# Fitting an antibody Fv to the charged and nonpolar surface of FliL

The site on the flagellar protein FliL from Vibrionales posed a problem of mixed chemistry. Its helices, strands and loops placed leucines among lysines, arginines and acidic residues, so a binder had to cover nonpolar surface without stripping water from charges it could not partner.

Target sequence: MYKRYISTLIFALSLFASNLSLAEDKPAESQLAYFTLEPDLTTNFHTNGKKLGYIKVRIDIMVMNPQDLAIVEHHQPLIRDAVIELLGKQSEDTIKSLSGREDLRKTLVHKINEILLPETGKTVIADLLFTKYLYQ

Starting Fv: VH: QITLKESGPTLVKPTQTLTLTCTVSGFSLTYYYMHWIRQPPGKALEWLGVIWHNGGTSYNAAFMSRLTITKDNSKNQVVLTMNNMDPVDTATYYCARGVTPLGDFLYWGQGTLVTVSS VL: DIQMTQSPSSLSASVGDRVTITCKASQDIINDLAWYQQKPGKAPKLLIYDASNRETGVPDRFSGSGYGTDFTFTISSLQPEDIATYFCQQINQKPPTFGQGTKLEIK

Structure prediction before any mutation:
Amino acid sequence: MYKRYISTLIFALSLFASNLSLAEDKPAESQLAYFTLEPDLTTNFHTNGKKLGYIKVRIDIMVMNPQDLAIVEHHQPLIRDAVIELLGKQSEDTIKSLSGREDLRKTLVHKINEILLPETGKTVIADLLFTKYLYQ
Amino acid sequence: QITLKESGPTLVKPTQTLTLTCTVSGFSLTYYYMHWIRQPPGKALEWLGVIWHNGGTSYNAAFMSRLTITKDNSKNQVVLTMNNMDPVDTATYYCARGVTPLGDFLYWGQGTLVTVSS
Amino acid sequence: DIQMTQSPSSLSASVGDRVTITCKASQDIINDLAWYQQKPGKAPKLLIYDASNRETGVPDRFSGSGYGTDFTFTISSLQPEDIATYFCQQINQKPPTFGQGTKLEIK
Repeated sequence: MYKRYISTLIFALSLFASNLSLAEDKPAESQLAYFTLEPDLTTNFHTNGKKLGYIKVRIDIMVMNPQDLAIVEHHQPLIRDAVIELLGKQSEDTIKSLSGREDLRKTLVHKINEILLPETGKTVIADLLFTKYLYQ
Repeated sequence: QITLKESGPTLVKPTQTLTLTCTVSGFSLTYYYMHWIRQPPGKALEWLGVIWHNGGTSYNAAFMSRLTITKDNSKNQVVLTMNNMDPVDTATYYCARGVTPLGDFLYWGQGTLVTVSS
Repeated sequence: DIQMTQSPSSLSASVGDRVTITCKASQDIINDLAWYQQKPGKAPKLLIYDASNRETGVPDRFSGSGYGTDFTFTISSLQPEDIATYFCQQINQKPPTFGQGTKLEIK
């Protein structure tokens, strides 16, 4: 199973680096906050043959402002539905390539922000990461 | 067509600051992770750091005290600044686009050799 | 930092041979491993991601396997154009780290 080591890199290092710095040293690393969608999302996708494709993903939703984590938590059902809908429309080639994964990430960020805008009045999602991405 | 190209000085004296510019085309820096990686002659690749689509940065702790990565989205440029260069910093320097904040580098620049000597 | 150790450091083989390169991580990285090919004077090219998934356009003679700490890269039938150095890379933890490489030559 995949581990979420990327998210710990963002938060802890910024705090400790800033406490040790001299005034003219480089700025502390940027801080981002995230929300993990649980449980993992599973859905089918179309293949070229008789078999339905199967994909399971774990997703971290990144927000620009830590106070927006509550918005993401509150709107989880809308976010989960958007992910399942988009993945279910994808071709086998898109699901199985790294460039397709990049495109999915970009498309999901746009789609989720579009869905959340009427509910929240602002753009909330900075990024979306696949911390698990399994297909067969 | 996606391209990445590193430019900057090929010779730097010890203690000087290196500035390298990665110029990209075929995609927007507002959606992707951009990395700097170097390869000393005959040695393994070393990851230096990443700048996220939103401008956030993360660095290899071994270089963190003298390394800055910045970008200008409107100029399609990612800039590496590395202070206090030493002869051990002689390497080919690459910019790359990563699928993740830590790797899966699908697109690389051609690389630029930077020699640090008096 | 996670250390990646490759074996062998160099390898000489004939066209048509099966070639196997191994990579060992100093701690569990699940399947967060990539394989790259680097020809002299060129940037690396991504061949395998997630330990076993071939990137688009990569010939099917290239394959990868493994999970946890022990990983294998295989060329099923060596071709002349496969002369290169091959690297593994972990992306499980910052900093992402590379193996020292395996230089592959044709006899």

All structures and binding effects described here, however plausible, were computed rather than measured. Numbering runs sequentially along each chain and follows no antibody scheme. Binder residues are marked VH or VL, and each variant was compared with the template, the best design up to that point.

## VH Y31D + VL K94R

VH Y31, in CDR-H1, lay against target K106 and made a backbone hydrogen bond with R105, while VL K94, in CDR-L3, paired with target E29. The variant showed a gain in predicted affinity and became the template.

The aspartate kept both contacts and added a salt bridge to target K106, and the arginine preserved the bridge to E29. The new charge pair was a plausible cause, but neither substitution was tested alone.

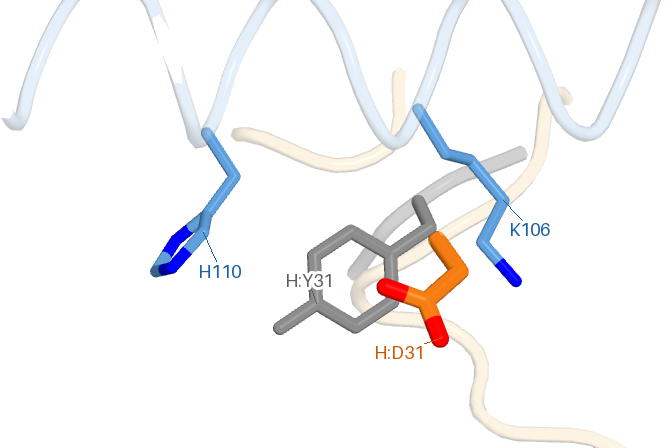
VH Y31D is shown near target K106 and H110, with the old side chain gray, the new one orange and target residues blue. Throughout, dashed lines are the polar contacts of just the one model drawn; the text goes by what most predictions agree on, which may be fewer bonds.

## VH T57A

VH T57, in CDR-H2, made a backbone hydrogen bond to target S30. The bottom line was essentially unchanged predicted binding, and the template stayed. Alanine kept the bond, suggesting that the main chain did the work here.

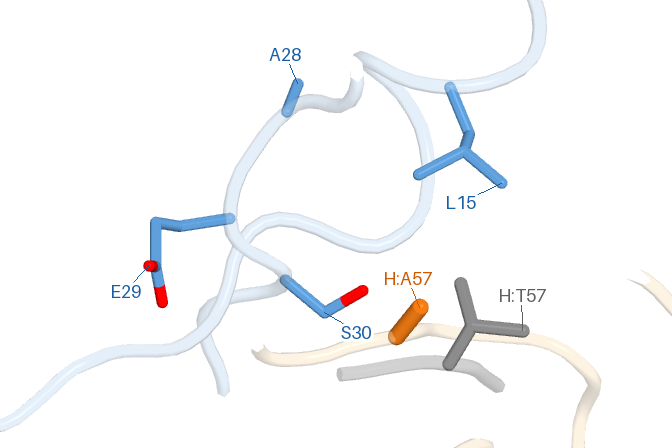
VH T57A is shown with target L15, A28, E29 and S30.

## VL D50I + VL N53F

In CDR-L2, VL D50 formed a salt bridge with target R101, and VL N53 grazed target Y135. Engineered into the template, the pair was predicted to loosen binding greatly. No reliable pose emerged. Depriving R101 of its counter-charge was a likely cost, though the phenylalanine could also have contributed.

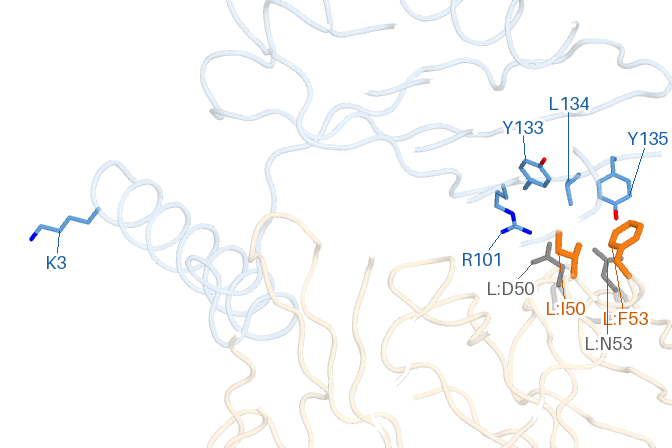
VL D50I + VL N53F is shown with target K3, R101, Y133, L134 and Y135.

## VH Y32W

VH Y32, in CDR-H1, rested on target E102 and K106 and hydrogen-bonded to the lysine. This variant suffered a large loss in predicted affinity. It could not be placed with confidence, so its contacts were unknown. Perhaps the broader indole, lacking tyrosine's hydroxyl, fitted poorly against the helix.

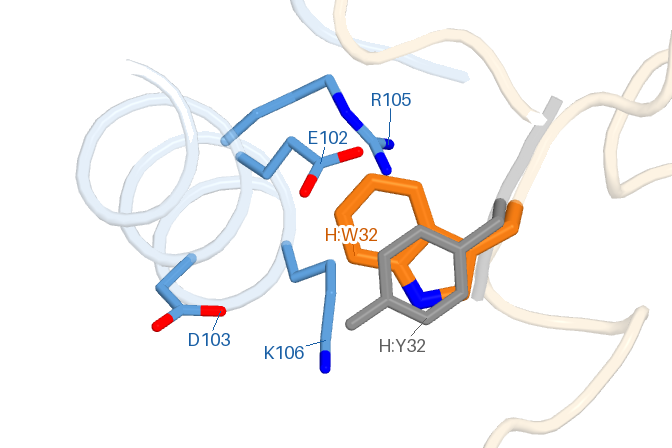
VH Y32W is laid onto the template's pose beside target E102, D103, R105 and K106.

## VH N54I

VH N54, in CDR-H2, only brushed target M64 and A126. The net result was improved predicted binding, and the substitution was carried forward. Isoleucine settled against A126, and this nonpolar patch of strand probably suited a hydrocarbon better than an amide, which is costly to take out of water.

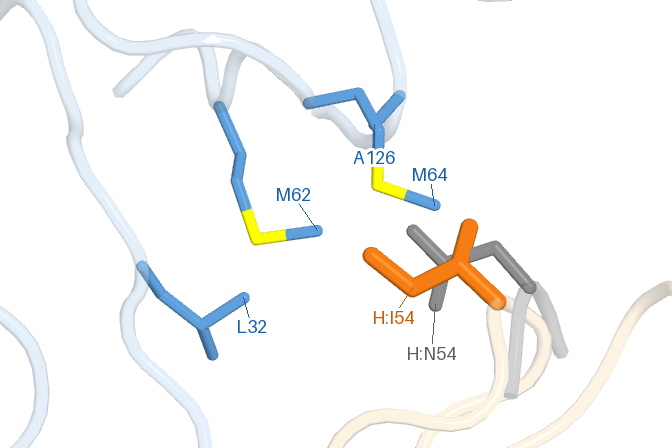
VH N54I is shown with target L32, M62, M64 and A126.

## VL D32P

VL D32, in CDR-L1, lay against target K3 and formed a salt bridge with it. Placed in the template, proline weakened modelled binding.

It made no lasting target contact. VH T57 also lost its bond to target S30, and VH P101 and L102 came away from target Y5. Both the missing charge and proline's constraint on the backbone may have mattered.

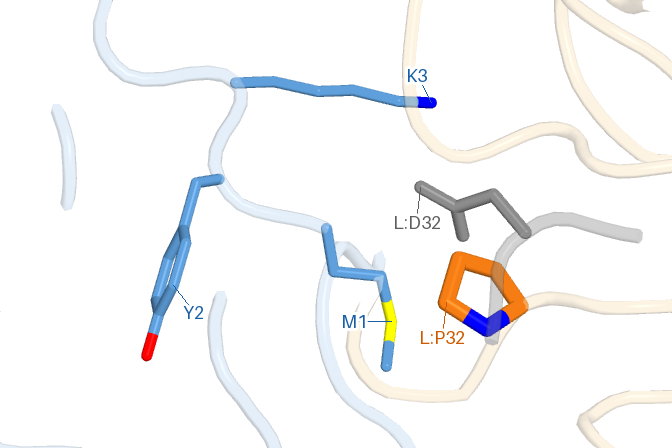
VL D32P is shown with target M1, Y2 and K3.

## VH L106N

VH L106, in CDR-H3, leaned on target L98. Predicted affinity fell sharply for this variant, which gave no trustworthy pose. A polar amide would be a poor partner for L98, and the binder's leucine may also have supported its own loop.

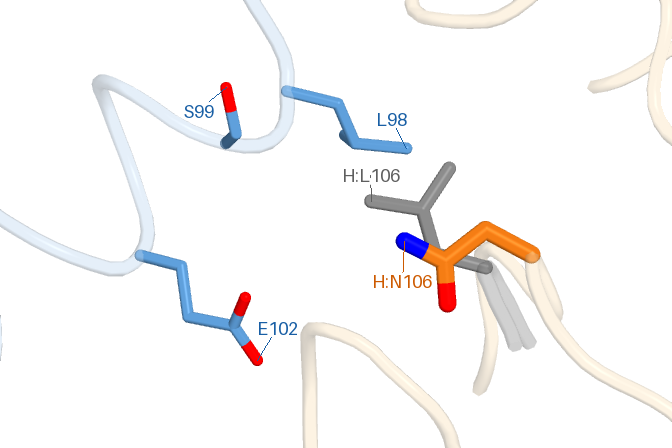
VH L106N is shown with target L98, S99 and E102.

## VH D104I

VH D104, also in CDR-H3, had no persistent target contact in the template. The upshot was better predicted binding, and this variant became the template.

Isoleucine packed against target L98, while VL D50 gained a hydrogen bond to target Y135 and VL N53 one to the backbone of target K96. In exchange, the VH D31 salt bridge and VH Y32 packing with target K106 were lost, as was VH Y33 packing with target D127. Covering a leucine with hydrocarbon, together with the new light-chain bonds, apparently outweighed those losses.

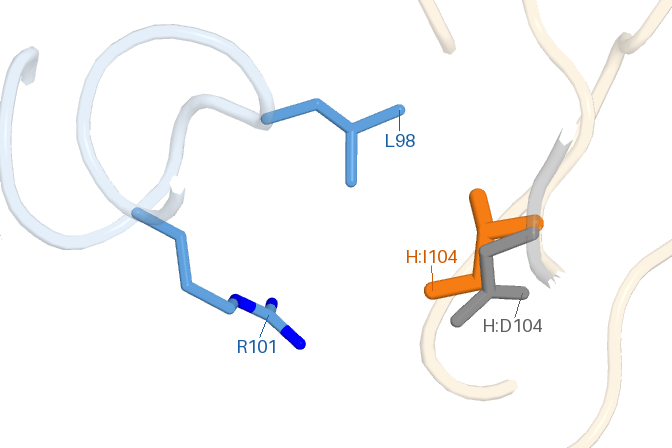
VH D104I is shown with target L98 and R101.

## VL N92L

VL N92, in CDR-L3, held no steady contact with FliL. Built into the template, leucine loosened predicted binding.

It reached target K3, but the pose moved. VH Y59 and M64 gained contacts with target K26, while the bonds from VL D50 to target Y135 and VL N53 to target K96 disappeared. The new packing seemed a poor trade for the CDR-L2 bonds.

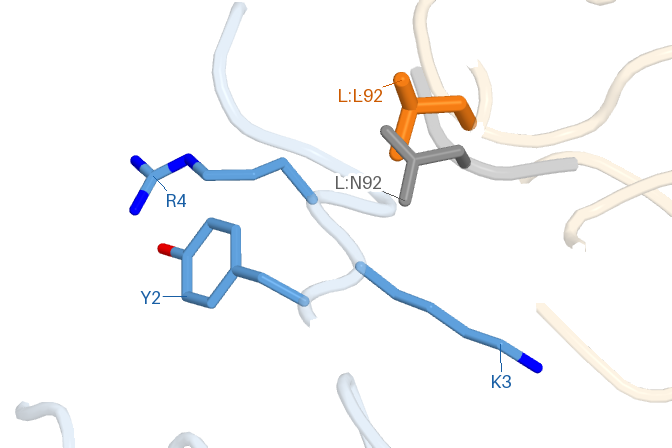
VL N92L is shown with target Y2, K3 and R4.

## VH H53N

VH H53, in CDR-H2, hydrogen-bonded to target R105 and D127 and lay against the latter. The variant was about level in predicted affinity and was not adopted. Asparagine retained only the bond to D127, and VL D50 gained packing on target Y135. A smaller hydrogen-bond donor appeared sufficient.

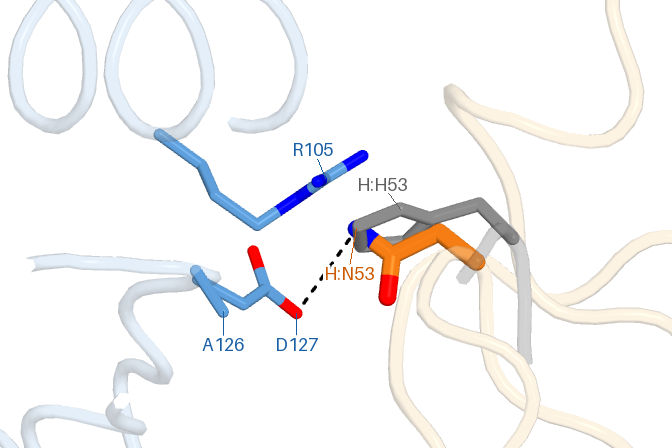
VH H53N is shown with target R105, A126 and D127.

## VL N92T

Here threonine replaced VL N92, which had no regular partner on the target. In sum, predicted binding was little affected, and the template stood. Threonine made no steady contact either, consistent with a position that tolerated small polar residues.

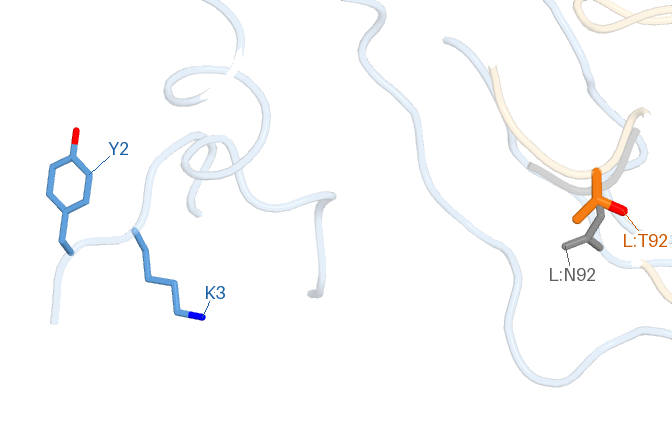
VL N92T is shown with target Y2 and K3.

## VH P101Y

VH P101, in CDR-H3, sat on target L129. Introduced into the template, tyrosine roughly preserved predicted binding, and proline was retained. The aromatic ring covered the same leucine, so its extra bulk apparently added little.

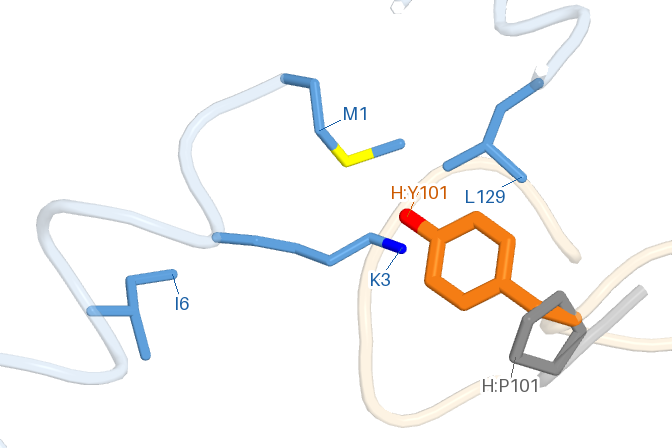
VH P101Y is shown with target M1, K3, I6 and L129.

## VL N31D + VL N92F

VL N31, in CDR-L1, hydrogen-bonded to the backbone of target Y133 and rested on L134, whereas VL N92 lacked a stable contact. The variant lost predicted affinity.

Aspartate only skimmed target L134, and phenylalanine found no steady partner. The pose shifted, adding some heavy-chain packing but breaking hydrogen bonds from VL Y49, D50 and N53. Aspartate cannot donate a side-chain hydrogen bond as asparagine can, but bulk at VL 92 had already proved unfavorable, so either substitution could have been responsible.

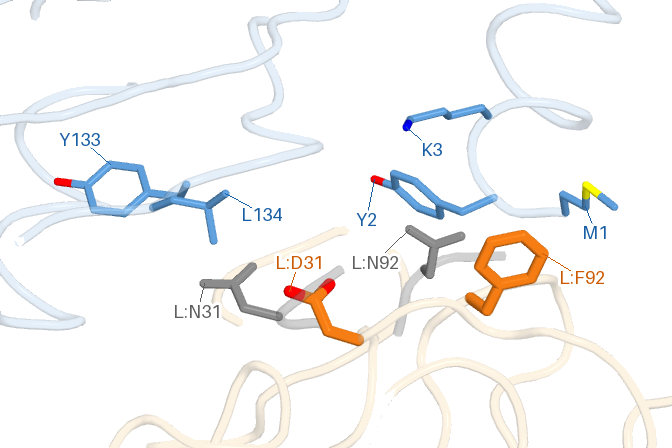
VL N31D + VL N92F is shown with target M1, Y2, K3, Y133 and L134.

## VL D50Q

VL D50 paired with target R101 and hydrogen-bonded to Y135. The bottom line on glutamine was poorer predicted binding.

In a shifted pose it hydrogen-bonded to target R101 and the Y133 backbone. The heavy chain picked up contacts, but VL N53 lost its bond to target K96. Neutral hydrogen bonds seemingly could not replace the salt bridge, in keeping with the earlier variant containing VL D50I.

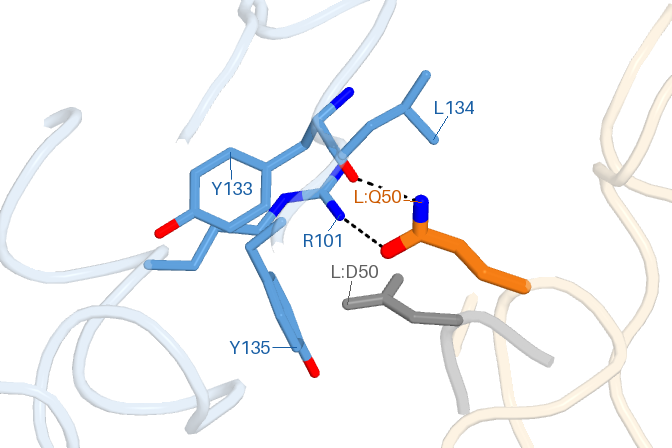
VL D50Q is shown with target R101, Y133, L134 and Y135.

## VH V99N + VL R94F

VH V99, in CDR-H3, nestled against target L98 and E102, and VL R94 formed a salt bridge with target E29. Engineered into the template, these substitutions severely weakened predicted binding.

Asparagine kept target E102 and gained a backbone hydrogen bond with R105 but left L98. Phenylalanine lay on target S7, with the E29 bridge gone. The pose moved, and CDR-L2 bonds to target Y135 and K96 broke. The lost nonpolar contact and lost charge pair were both plausible causes and could not be separated.

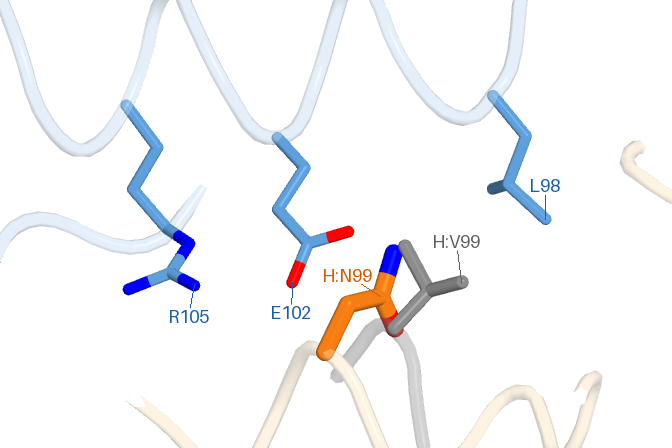
VH V99N is shown with target L98, E102 and R105.

## VH V99L

Leucine replaced VH V99, the valine lying against target L98 and E102. The variant showed a large drop in predicted affinity. Leucine touched both residues and also target R101, yet the pose shifted. The contacts alone did not explain the drop, though the longer side chain may have displaced the loop from the helix.

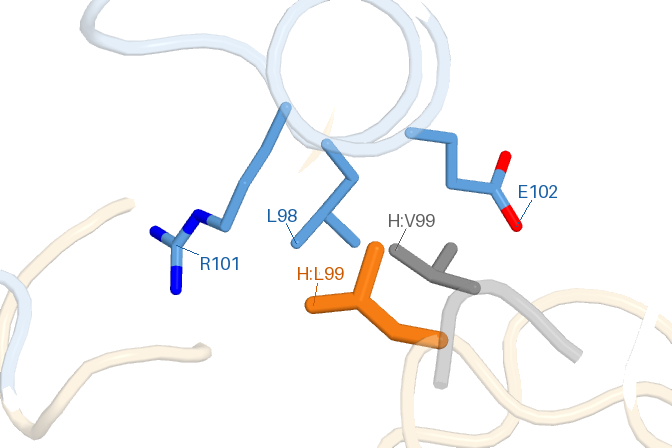
VH V99L is shown with target L98, R101 and E102.

## VH Y31D + VH N54I + VH D104I + VL K94R

The best design overall carried these four substitutions. It was predicted to bind far better than the start, and its interface was modelled with confidence.

Final Fv: VH: QITLKESGPTLVKPTQTLTLTCTVSGFSLTDYYMHWIRQPPGKALEWLGVIWHIGGTSYNAAFMSRLTITKDNSKNQVVLTMNNMDPVDTATYYCARGVTPLGIFLYWGQGTLVTVSS VL: DIQMTQSPSSLSASVGDRVTITCKASQDIINDLAWYQQKPGKAPKLLIYDASNRETGVPDRFSGSGYGTDFTFTISSLQPEDIATYFCQQINQRPPTFGQGTKLEIK

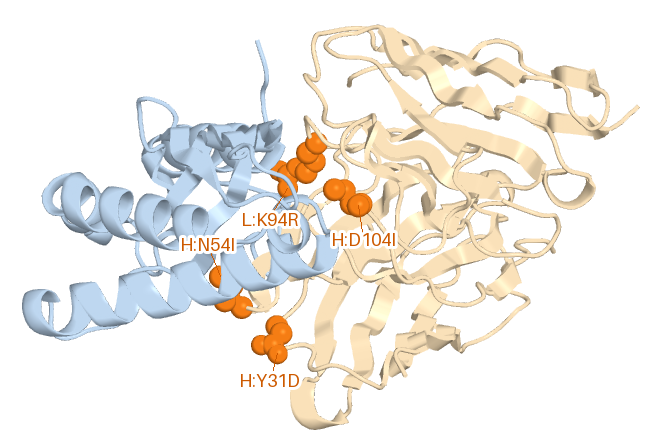
The whole final complex is shown with the target pale blue, the binder pale orange and side chains that differ from the start as orange spheres.

The predictions favored nonpolar side chains around target L98: compact valine at VH 99, isoleucine at VH 104 and the ring of VL Y49. Leucine was also preferred to asparagine at VH 106, although its contact with L98 came and went. On the strands they favored isoleucine at VH 54, which first met target A126 and in the final model lay on target L32 alongside VH W52. Either proline or tyrosine at VH 101 could cover target L129.

Around these patches, the favored design matched charges and hydrogen bonds. The clearest case was an acid at VL 50 for target R101. VH R97 faced target E102 and VL R94 faced target E29, while VH D31 and Y32 met target R105 and K106. Histidine or asparagine at VH 53 served target D127, and VL N31, Y49 and N53 bonded to the target backbone.

The predictions argued against removing the acid at VL 50, putting proline at VL 32, enlarging VH 32 or VH 99, and placing a bulky nonpolar residue at VL 92. Wherever added contacts came with a shifted pose, predicted binding was poorer.